The target was the cell division protein DedD.

Target sequence: MRKSWDEYFLDIADVVATRSTCNKLAVGCVIVKERAIVSTGYNGSIQGHEHCTEVGCLLNEQGRCIRTIHAEQNAIIHARRNEIQGATAYVTHEPCETCSKLLNQAGVRRIVFSHPYKNERNRVFLQGVEVVHLARE

Starting minibinder sequence: SELAAYLDSLSPEQRAAIAAQVRRNHRESGGEMTWLELFQSGLRANGLDYDGEPDPADIILFMLEAFREEQ

The predicted pose of the binder on its target:
């Protein structure tokens, strides 16, 4: 059975997440435009700092690790600027407030995710962006 | 962040020169440079080199402002 494009790219985001250095939550992000991968990113430690796998996670009140760089942010900076405009971001986990703002401002127009965020505070920053929850087994 | 402190230490003239170089390089490369490449090359073209801790969020914020000023 042939997978949909959304299922296909979310599966790739799962693979990207396997490189994560956070032992609490592995997150992968794949930015796609016109069915071509523009960039990928996974969450990891800030360069020059210890990884969560080495020292444990420092969590905020939503249970997200604040010691590591988010997958979405890594994906943005490794994209060509023109390719991210109008793109779809496939993320294993729904972006937090900060990443939602950054994705929107960078020009992403569609976000597809598997695992929802703990609350809906992030959705206020996604006005003008199509948001798709694709539950997968 | 260390990068945010570094950027804050720059004069307004230095920040404007970096932003202008970023916009020029983006235009001249036909959009083939990544956000990170544009940021790093903008610094180097102005005689600056940041070898500290990178913070993608701060890079993104700087780049968003650089392209907003073009408008």
């Amino acid at each position: 059975m042939r997978k949909s494009w959304d299922e296909y790219f979310l599966d790739i985001a799962d693979v990207v997440a396997t490189r994560s250095t956070c032992n609490k939550l592995a997150v992968g992000c794949v930015i796609v435009k016109e069915r071509a991968i523009v960039s990928t990113g996974y969450n990891g430690s800030i360069q020059g700092h210890e990884h969560c796998t080495e020292v444990g996670c420092l969590l905020n009140e939503q249970g997200r690790c604040i010691r590591t760089i988010h997958a979405e942010q890594n994906a943005i900076i490794h994209a060509r600027r023109n390719e991210i405009q109008g793109a779809t971001a496939y993320v294993t986990h729904e972006p937090c407030e900060t990443c939602s703002k950054l994705l929107n401002q960078a020009g992403v127009r569609r976000i597809v995710f598997s695992h929802p965020y703990k609350n809906e505070r992030n959705r206020v920053f996604l006005q003008g962006v199509e948001v798709v929850h694709l539950a997968r087994e | 962040s260390e990068l945010a402190a570094y950027l804050d230490s720059l004069s307004p003239e230095q920040r404007a020169a970096i932003a202008a170089q970023v916009r020029r390089n983006h235009r001249e490369s036909g959009g083939e440079m990544t956000w990170l490449e544009l940021f790093q090359s903008g610094l180097r073209a102005n005689g600056l080199d940041y070898d500290g801790e990178p913070d993608p969020a701060d890079i993104i914020l700087f780049m968003l402002e650089a392209f907003r000023e073009e408008q």

Every structure and outcome described here was predicted by computation, and none was measured.

We began with S9A, in the binder's first helix, where Ser9 had no lasting contact with the target. The predicted consequence for complex formation was no real difference. Alanine made no steady contact either, as one might expect away from the interface, and the starting design remained our baseline.

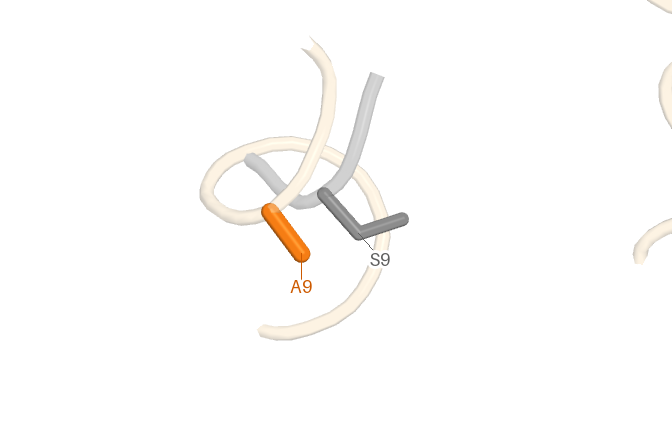
S9A, with the old side chain gray and the new one orange; target residues, blue in close-ups, are too distant to appear here. In every panel, a dashed line is a polar contact in that particular model; the text goes by what most predictions agree on, which may be fewer bonds.

Round two tried E32N. The binder's Glu32, in a loop, had a salt bridge and a backbone hydrogen bond to the target's Arg80. With the mutation, the modelled complex seemed about as tightly bound. Asn32 still hydrogen-bonded to Arg80, although the binder's His26 lost its bond to the target's Asn82. The salt bridge was apparently dispensable, and the baseline stood.

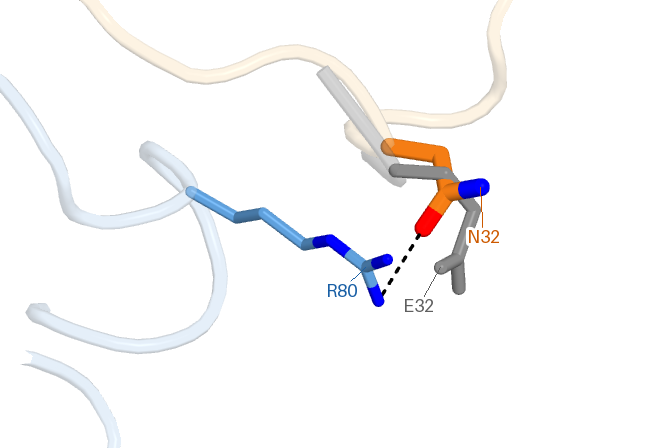
E32N beside the target's Arg80.

Round three paired W35S with F67L. Trp35, in the binder's third helix, lay against the target's Ile76, Ile77, Arg81, Ile84 and Ala106, its backbone bonded to that of Ala79. Phe67, in the fourth helix, rested on the target's Arg81. The complex was predicted to form far less readily, and the binder could not be placed reliably. Serine could hardly replace a broad hydrophobic ring, though either mutation might have contributed.

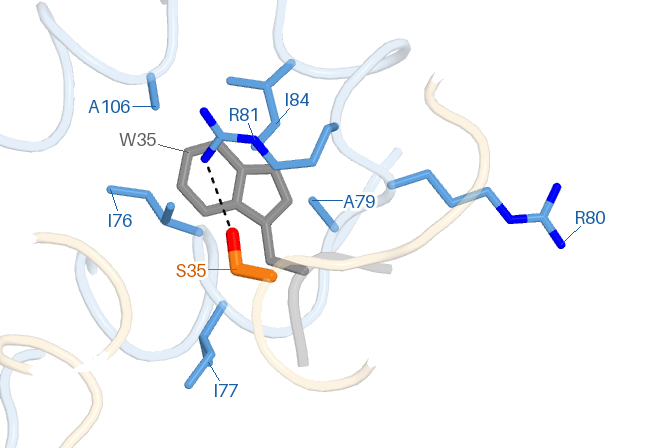
W35S among target residues including Ile76, Ile77, Ile84 and Ala106.

Next came I60L, in the binder's fourth helix, where Ile60 met the target's Gln73, Ile76, Ile77 and Leu102. This mutation was expected to weaken binding. Leucine touched the same residues, so the contacts did not explain the loss. Isoleucine branches closer to the backbone, and that shape may simply have fitted this surface better.

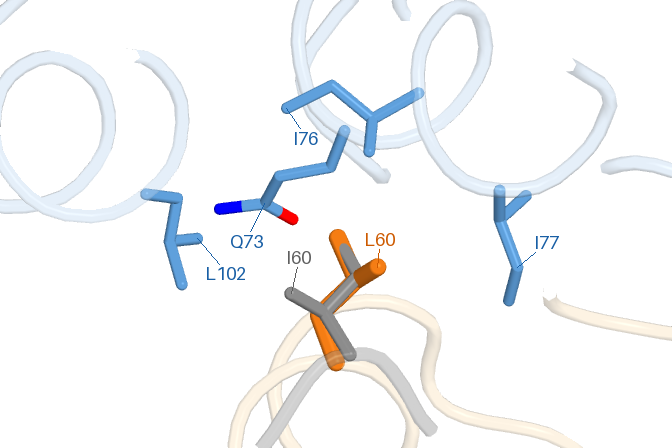
I60L with the target's Gln73, Ile76, Ile77 and Leu102.

Round five combined W35E and L61M, changing that same tryptophan and a fourth-helix leucine that touched the target's Leu102. The computed consequence was a large loss in complex formation. No dependable arrangement emerged. A carboxylate is costly to bury among isoleucines, which offered a plausible reason, but the methionine's share was unknown.

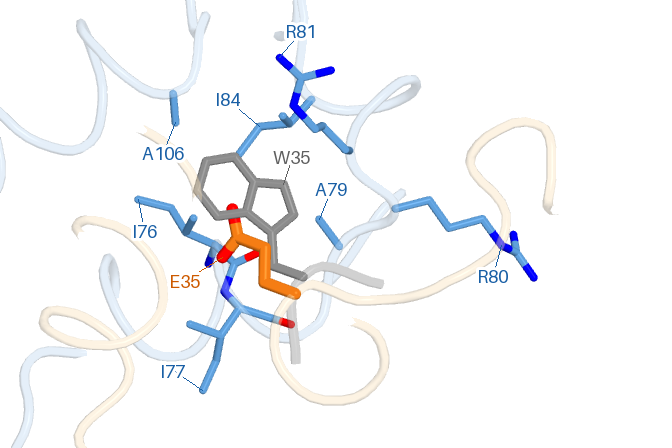
W35E, overlaid on the earlier pose, with target residues including Ile76, Ile77 and Arg81.

Round six brought G30T and F67D. The binder's loop residue Gly30 only grazed the target's Asn82, while Phe67 leaned on its Arg81. The modelled complex seemed more loosely bound. Thr30 still only grazed Asn82, Asp67 formed a salt bridge with Arg81, and the binder's Met33, Leu38 and Met63 also gained contacts with that arginine. However, the binder's Glu32 let go of the target's Arg80. The new contacts may not have repaid the loss of an aromatic face or of glycine's flexibility.

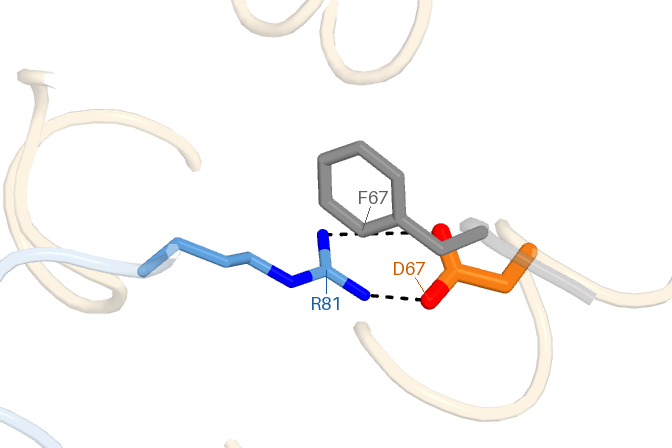
F67D beside the target's Arg81.

In round seven the mutations were H26N and W35D. His26, in the binder's second helix, lay against the target's Arg81 and hydrogen-bonded to it and Asn82, while Trp35 covered the target's hydrophobic patch. The complex was predicted to form much less readily. Asn26 scarcely reached Arg81, and Asp35 made a salt bridge there but kept only Ile77 of its hydrophobic partners. The binder's Gly30 and Gly31 gained backbone hydrogen bonds, and its Leu61 left the target's Leu102. Lost packing probably outweighed the polar gains.

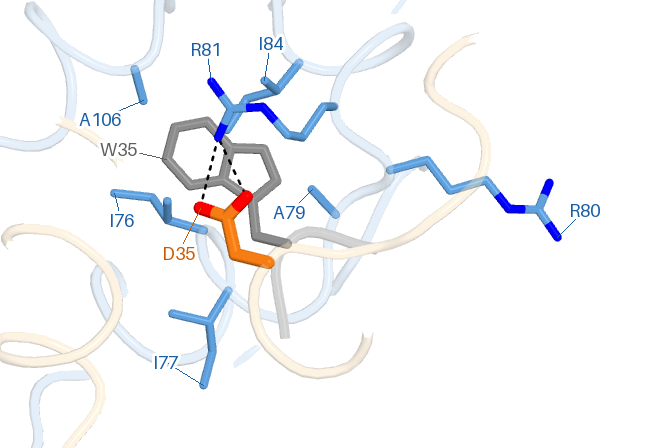
W35D among target residues including Ile77, Arg81 and Ile84.

Round eight tried E53M with F67I. The binder's Glu53, in a loop, sat against the target's His49, and Phe67 against its Arg81. The pair was expected to weaken binding. Both replacements kept those partners, but hydrogen bonds disappeared between binder His26 and target Asn82, and between the backbone of binder Glu32 and target Arg80. A small shift in seating, from either mutation, could have been responsible.

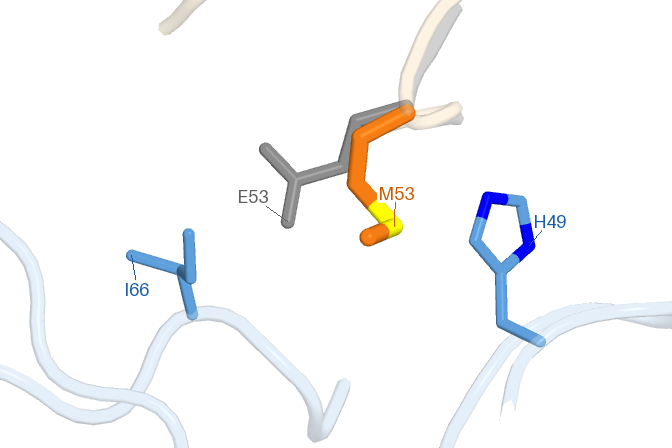
E53M with the target's His49 and Ile66, the old binder overlaid on the new pose.

Round nine changed neighbours in a binder loop, with E32R and M33I. Glu32 paired with the target's Arg80, and Met33 brushed that arginine and Arg81. For complex formation, the prediction was essentially no difference. Arg32 kept the backbone bond without the salt bridge, Ile33 stayed peripheral, and the target's Asn82 exchanged the binder's His26 for Gly30 as a partner. Even reversed charge was tolerated, again suggesting that this salt bridge mattered little.

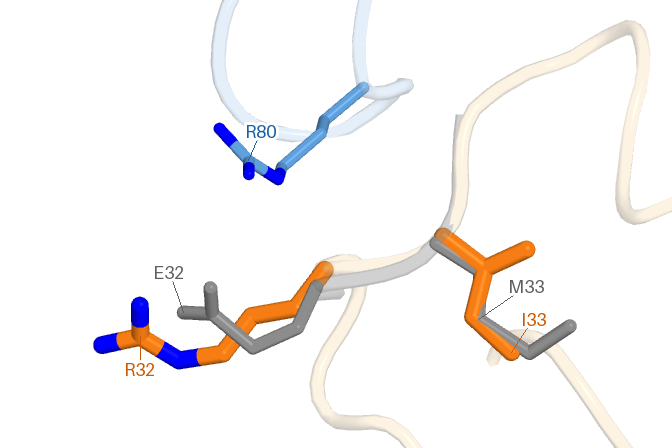
E32R and M33I near the target's Arg80.

Round ten made the single mutation W35K, where the binder's ring lay among the target's Ile76, Ile77, Ile84 and Ala106. The computed complex seemed far more loosely bound, with no trustworthy placement of the binder. Here position 35 was isolated as the cause. Lysine has a long carbon chain, but it is thin, flexible and charged, and this patch probably needed a broad nonpolar face.

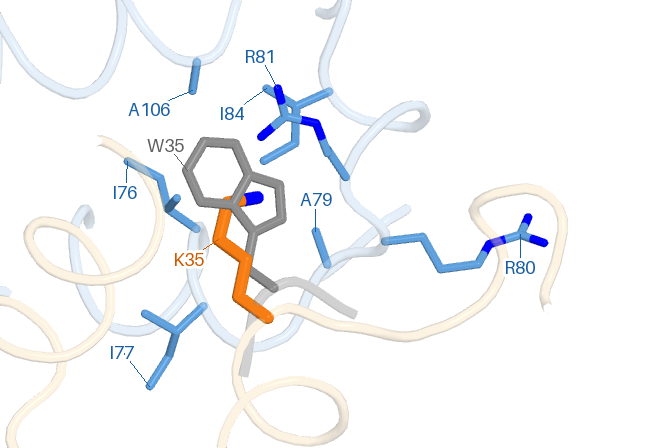
W35K among target residues including Ile76, Ile77, Arg81 and Ala106.

Round eleven joined W35D to E53P, altering the binder residues on the target's hydrophobic patch and on its His49. The complex was predicted to form less readily. Asp35 kept the backbone bond to the target's Ala79 and made a salt bridge with its Arg81, but the hydrophobic contacts vanished, and Pro53 touched nothing consistently. The missing ring was again a likely cause, though why this loss was milder than in round seven remained unclear.

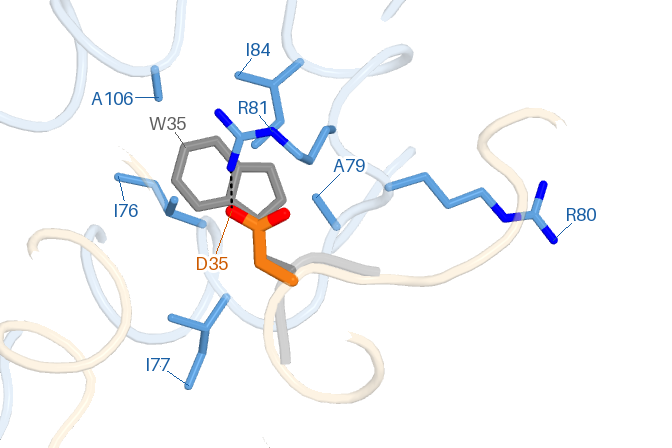
W35D with target residues including Ile77, Ala79 and Arg81.

Round twelve tried L36S and I60H. Leu36, in the binder's third helix, held the target's Ile77 through both packing and a backbone hydrogen bond, and Ile60 met the same residue and its neighbours. These mutations were expected to weaken binding greatly. The binder found no convincing position. Both put polar groups against a nonpolar surface, so either or both could have done the damage.

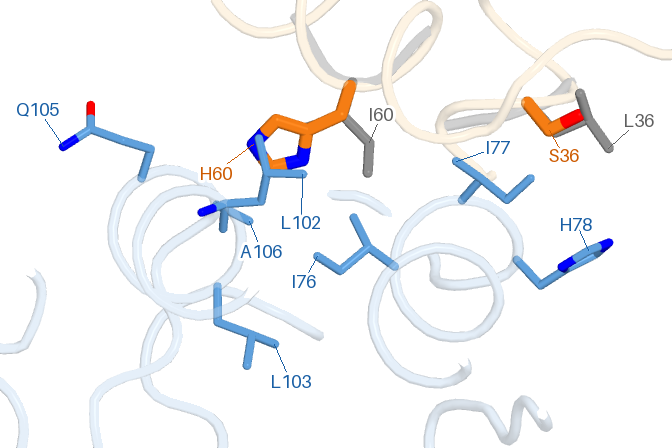
I60H and L36S, overlaid on the earlier pose, with target residues including Ile76, Ile77 and Leu102.

Then came T34W with F67Y. The binder's loop residue Thr34 lay along the target's His78, Ala79 and Arg80, with Phe67 on its Arg81. The predicted consequence for the complex was a large loss. The pose was too uncertain for contacts to be read. Tryptophan may have crowded the loop's close approach, although the tyrosine could not be ruled out.

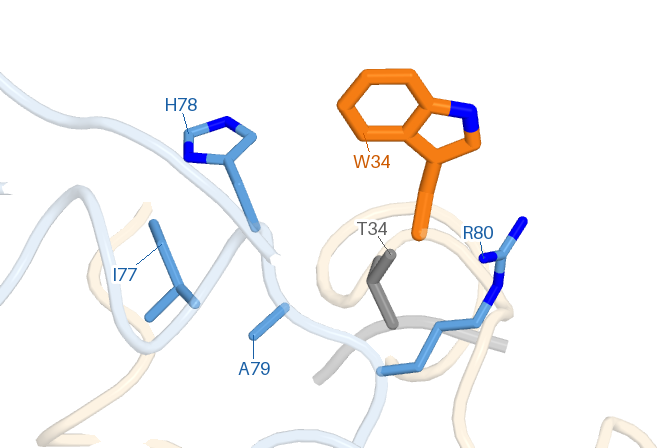
T34W, overlaid on the earlier pose, with the target's Ile77, His78, Ala79 and Arg80.

Round fourteen, still on the starting design, tried P54L, at a binder loop proline that just skimmed the target's Ile46. The modelled complex seemed more tightly bound, and this became the baseline. Leu54 made no steady target contact, so direct packing did not explain the gain. Releasing proline's backbone constraint might have helped the loop leading into the fourth helix to settle.

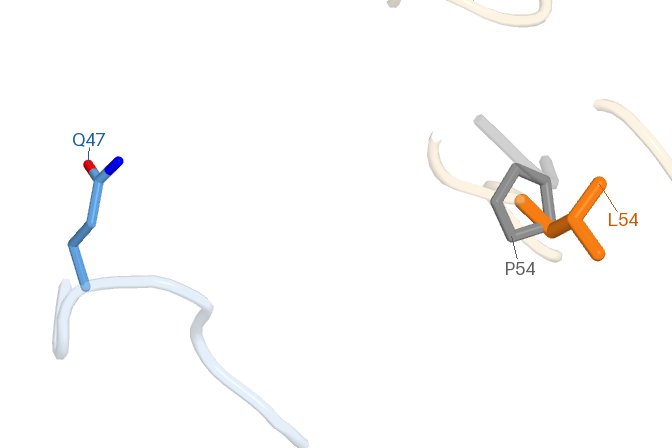
P54L near the target's Gln47.

Round fifteen added N25D and A57H. Asn25, in the binder's second helix, had no regular partner, while Ala57, in the fourth, lightly touched the target's Gln73 and Leu102. The complex was predicted to form more readily, and both mutations joined the baseline. His57 now rested against Gln73, Asp25 remained out of contact, and the binder's Leu61 lost the target's Leu102. Histidine's longer reach was a plausible explanation, but an effect of the added negative charge was also possible.

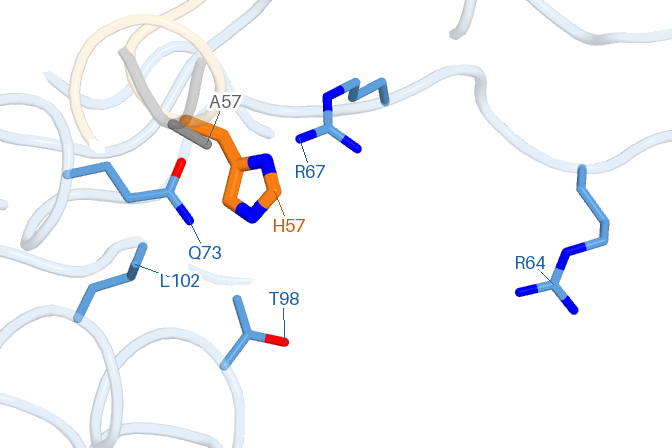
A57H with the target's Arg64, Arg67, Gln73, Thr98 and Leu102.

Round sixteen restored two original binder residues, through L54P and H57A. In the baseline, Leu54 grazed the target's Gln47 and His57 lay on its Gln73. The reversal was expected to weaken binding, and was dropped. Pro54 packed against the target's Ile46 and the binder's Leu61 regained Leu102, but Ala57 hardly reached Gln73, and the binder's Glu53 lost a hydrogen bond to the target's His49. Asp25 alone therefore seemed unable to sustain the gains.

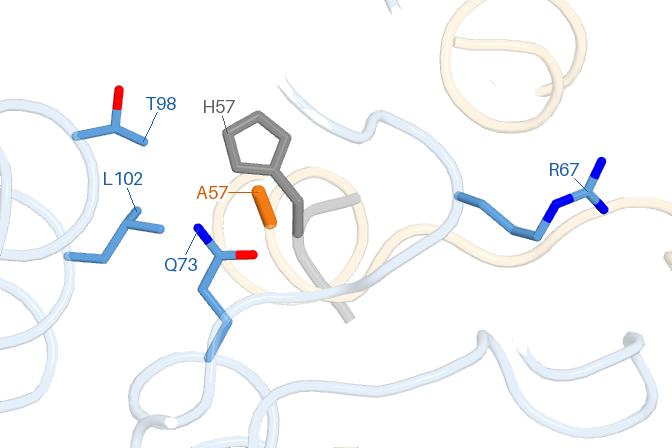
H57A with the target's Arg67, Gln73, Thr98 and Leu102.

Round seventeen combined H26D and E32N. At this stage the binder's His26 simply rested on the target's Arg81, and Glu32 had its salt bridge and backbone bond to the target's Arg80. The computed consequence for complex formation was a gain, and both entered the baseline. Asp26 kept the packing and added a salt bridge to Arg81, while Asn32 hydrogen-bonded to the target's Asn82. The backbone of binder Gly30 also bonded to Asn82, and that of Gly31 to Arg81 and Asn82. Since E32N alone had been neutral, the new charge pair was an appealing explanation, but that test used a different baseline, and the mutations may have cooperated.

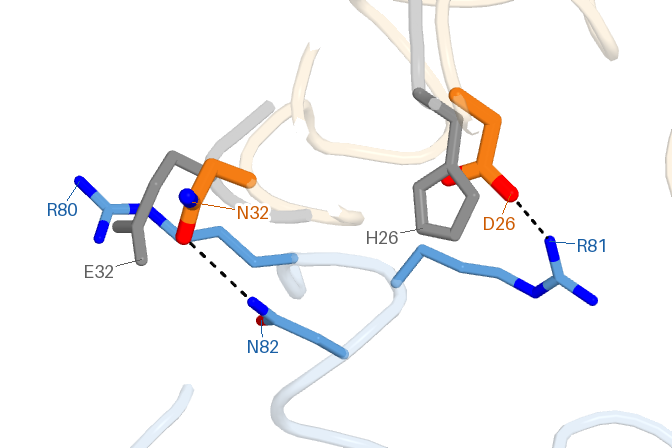
H26D and E32N with the target's Arg80, Arg81 and Asn82.

Round eighteen tried G30Q, where the binder's glycine bonded through its backbone to the target's Asn82. The modelled complex seemed about as tightly bound, and the baseline stayed. Gln30 kept the same bond, presumably because it did not depend on the side chain.

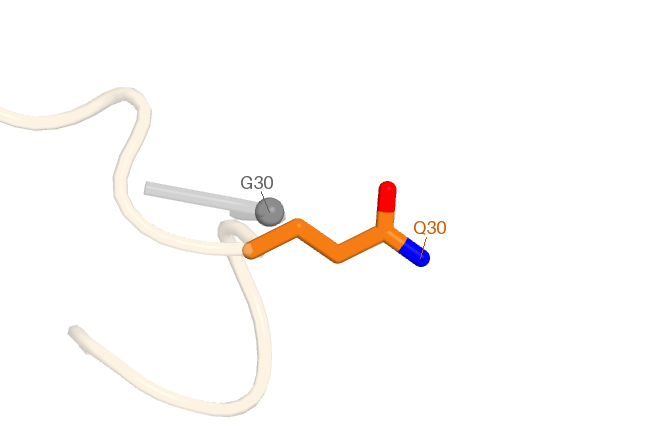
G30Q, with no target residue near enough to be drawn.

The best design was thus the one from round seventeen, carrying N25D, H26D, E32N, P54L and A57H. It was predicted to bind far better than the start, with a confidently modelled interface.

Final sequence: SELAAYLDSLSPEQRAAIAAQVRRDDRESGGNMTWLELFQSGLRANGLDYDGELDPHDIILFMLEAFREEQ

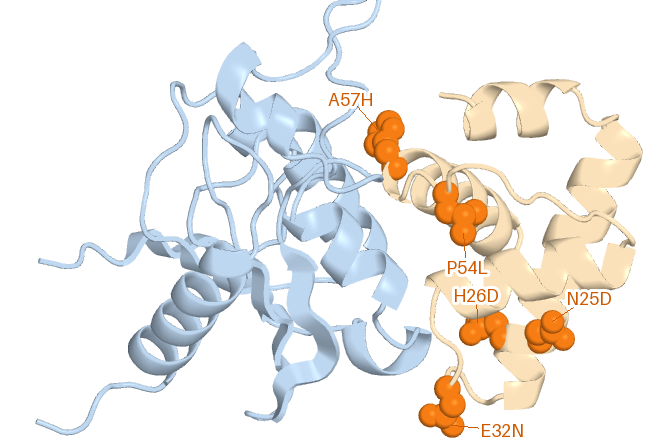
The whole final complex, with the target pale blue, the binder pale orange and side chains that differ from the start as orange spheres.

So what did this target want from a binder? The predictions favored a hydrophobic core over the target's Ile76, Ile77, Leu102 and Ala106, built from the binder's Trp35, Leu36 and Ile60, with Pro56 and Ile59 alongside. The clearest evidence was for a large aromatic ring at 35 and for isoleucine over leucine at 60. Around that core, they favored binder Asp26 and Asn32 together, facing the target's Arg81 and Asn82, with the loop between them offering backbone hydrogen bonds. They also preferred leucine to proline at binder position 54, and His57, introduced with Asp25, against the target's Gln73.

The binder's compact Thr34 and aromatic Phe67 looked worth keeping, though neither was changed alone, while positions 9 and 32 tolerated what was tried. The predictions argued against small or charged residues at 35, against polar residues at 36 and 60 together, and against giving up nonpolar packing for a salt bridge to the target's Arg81. That salt bridge accompanied a predicted gain only when it came from position 26, with the core left intact.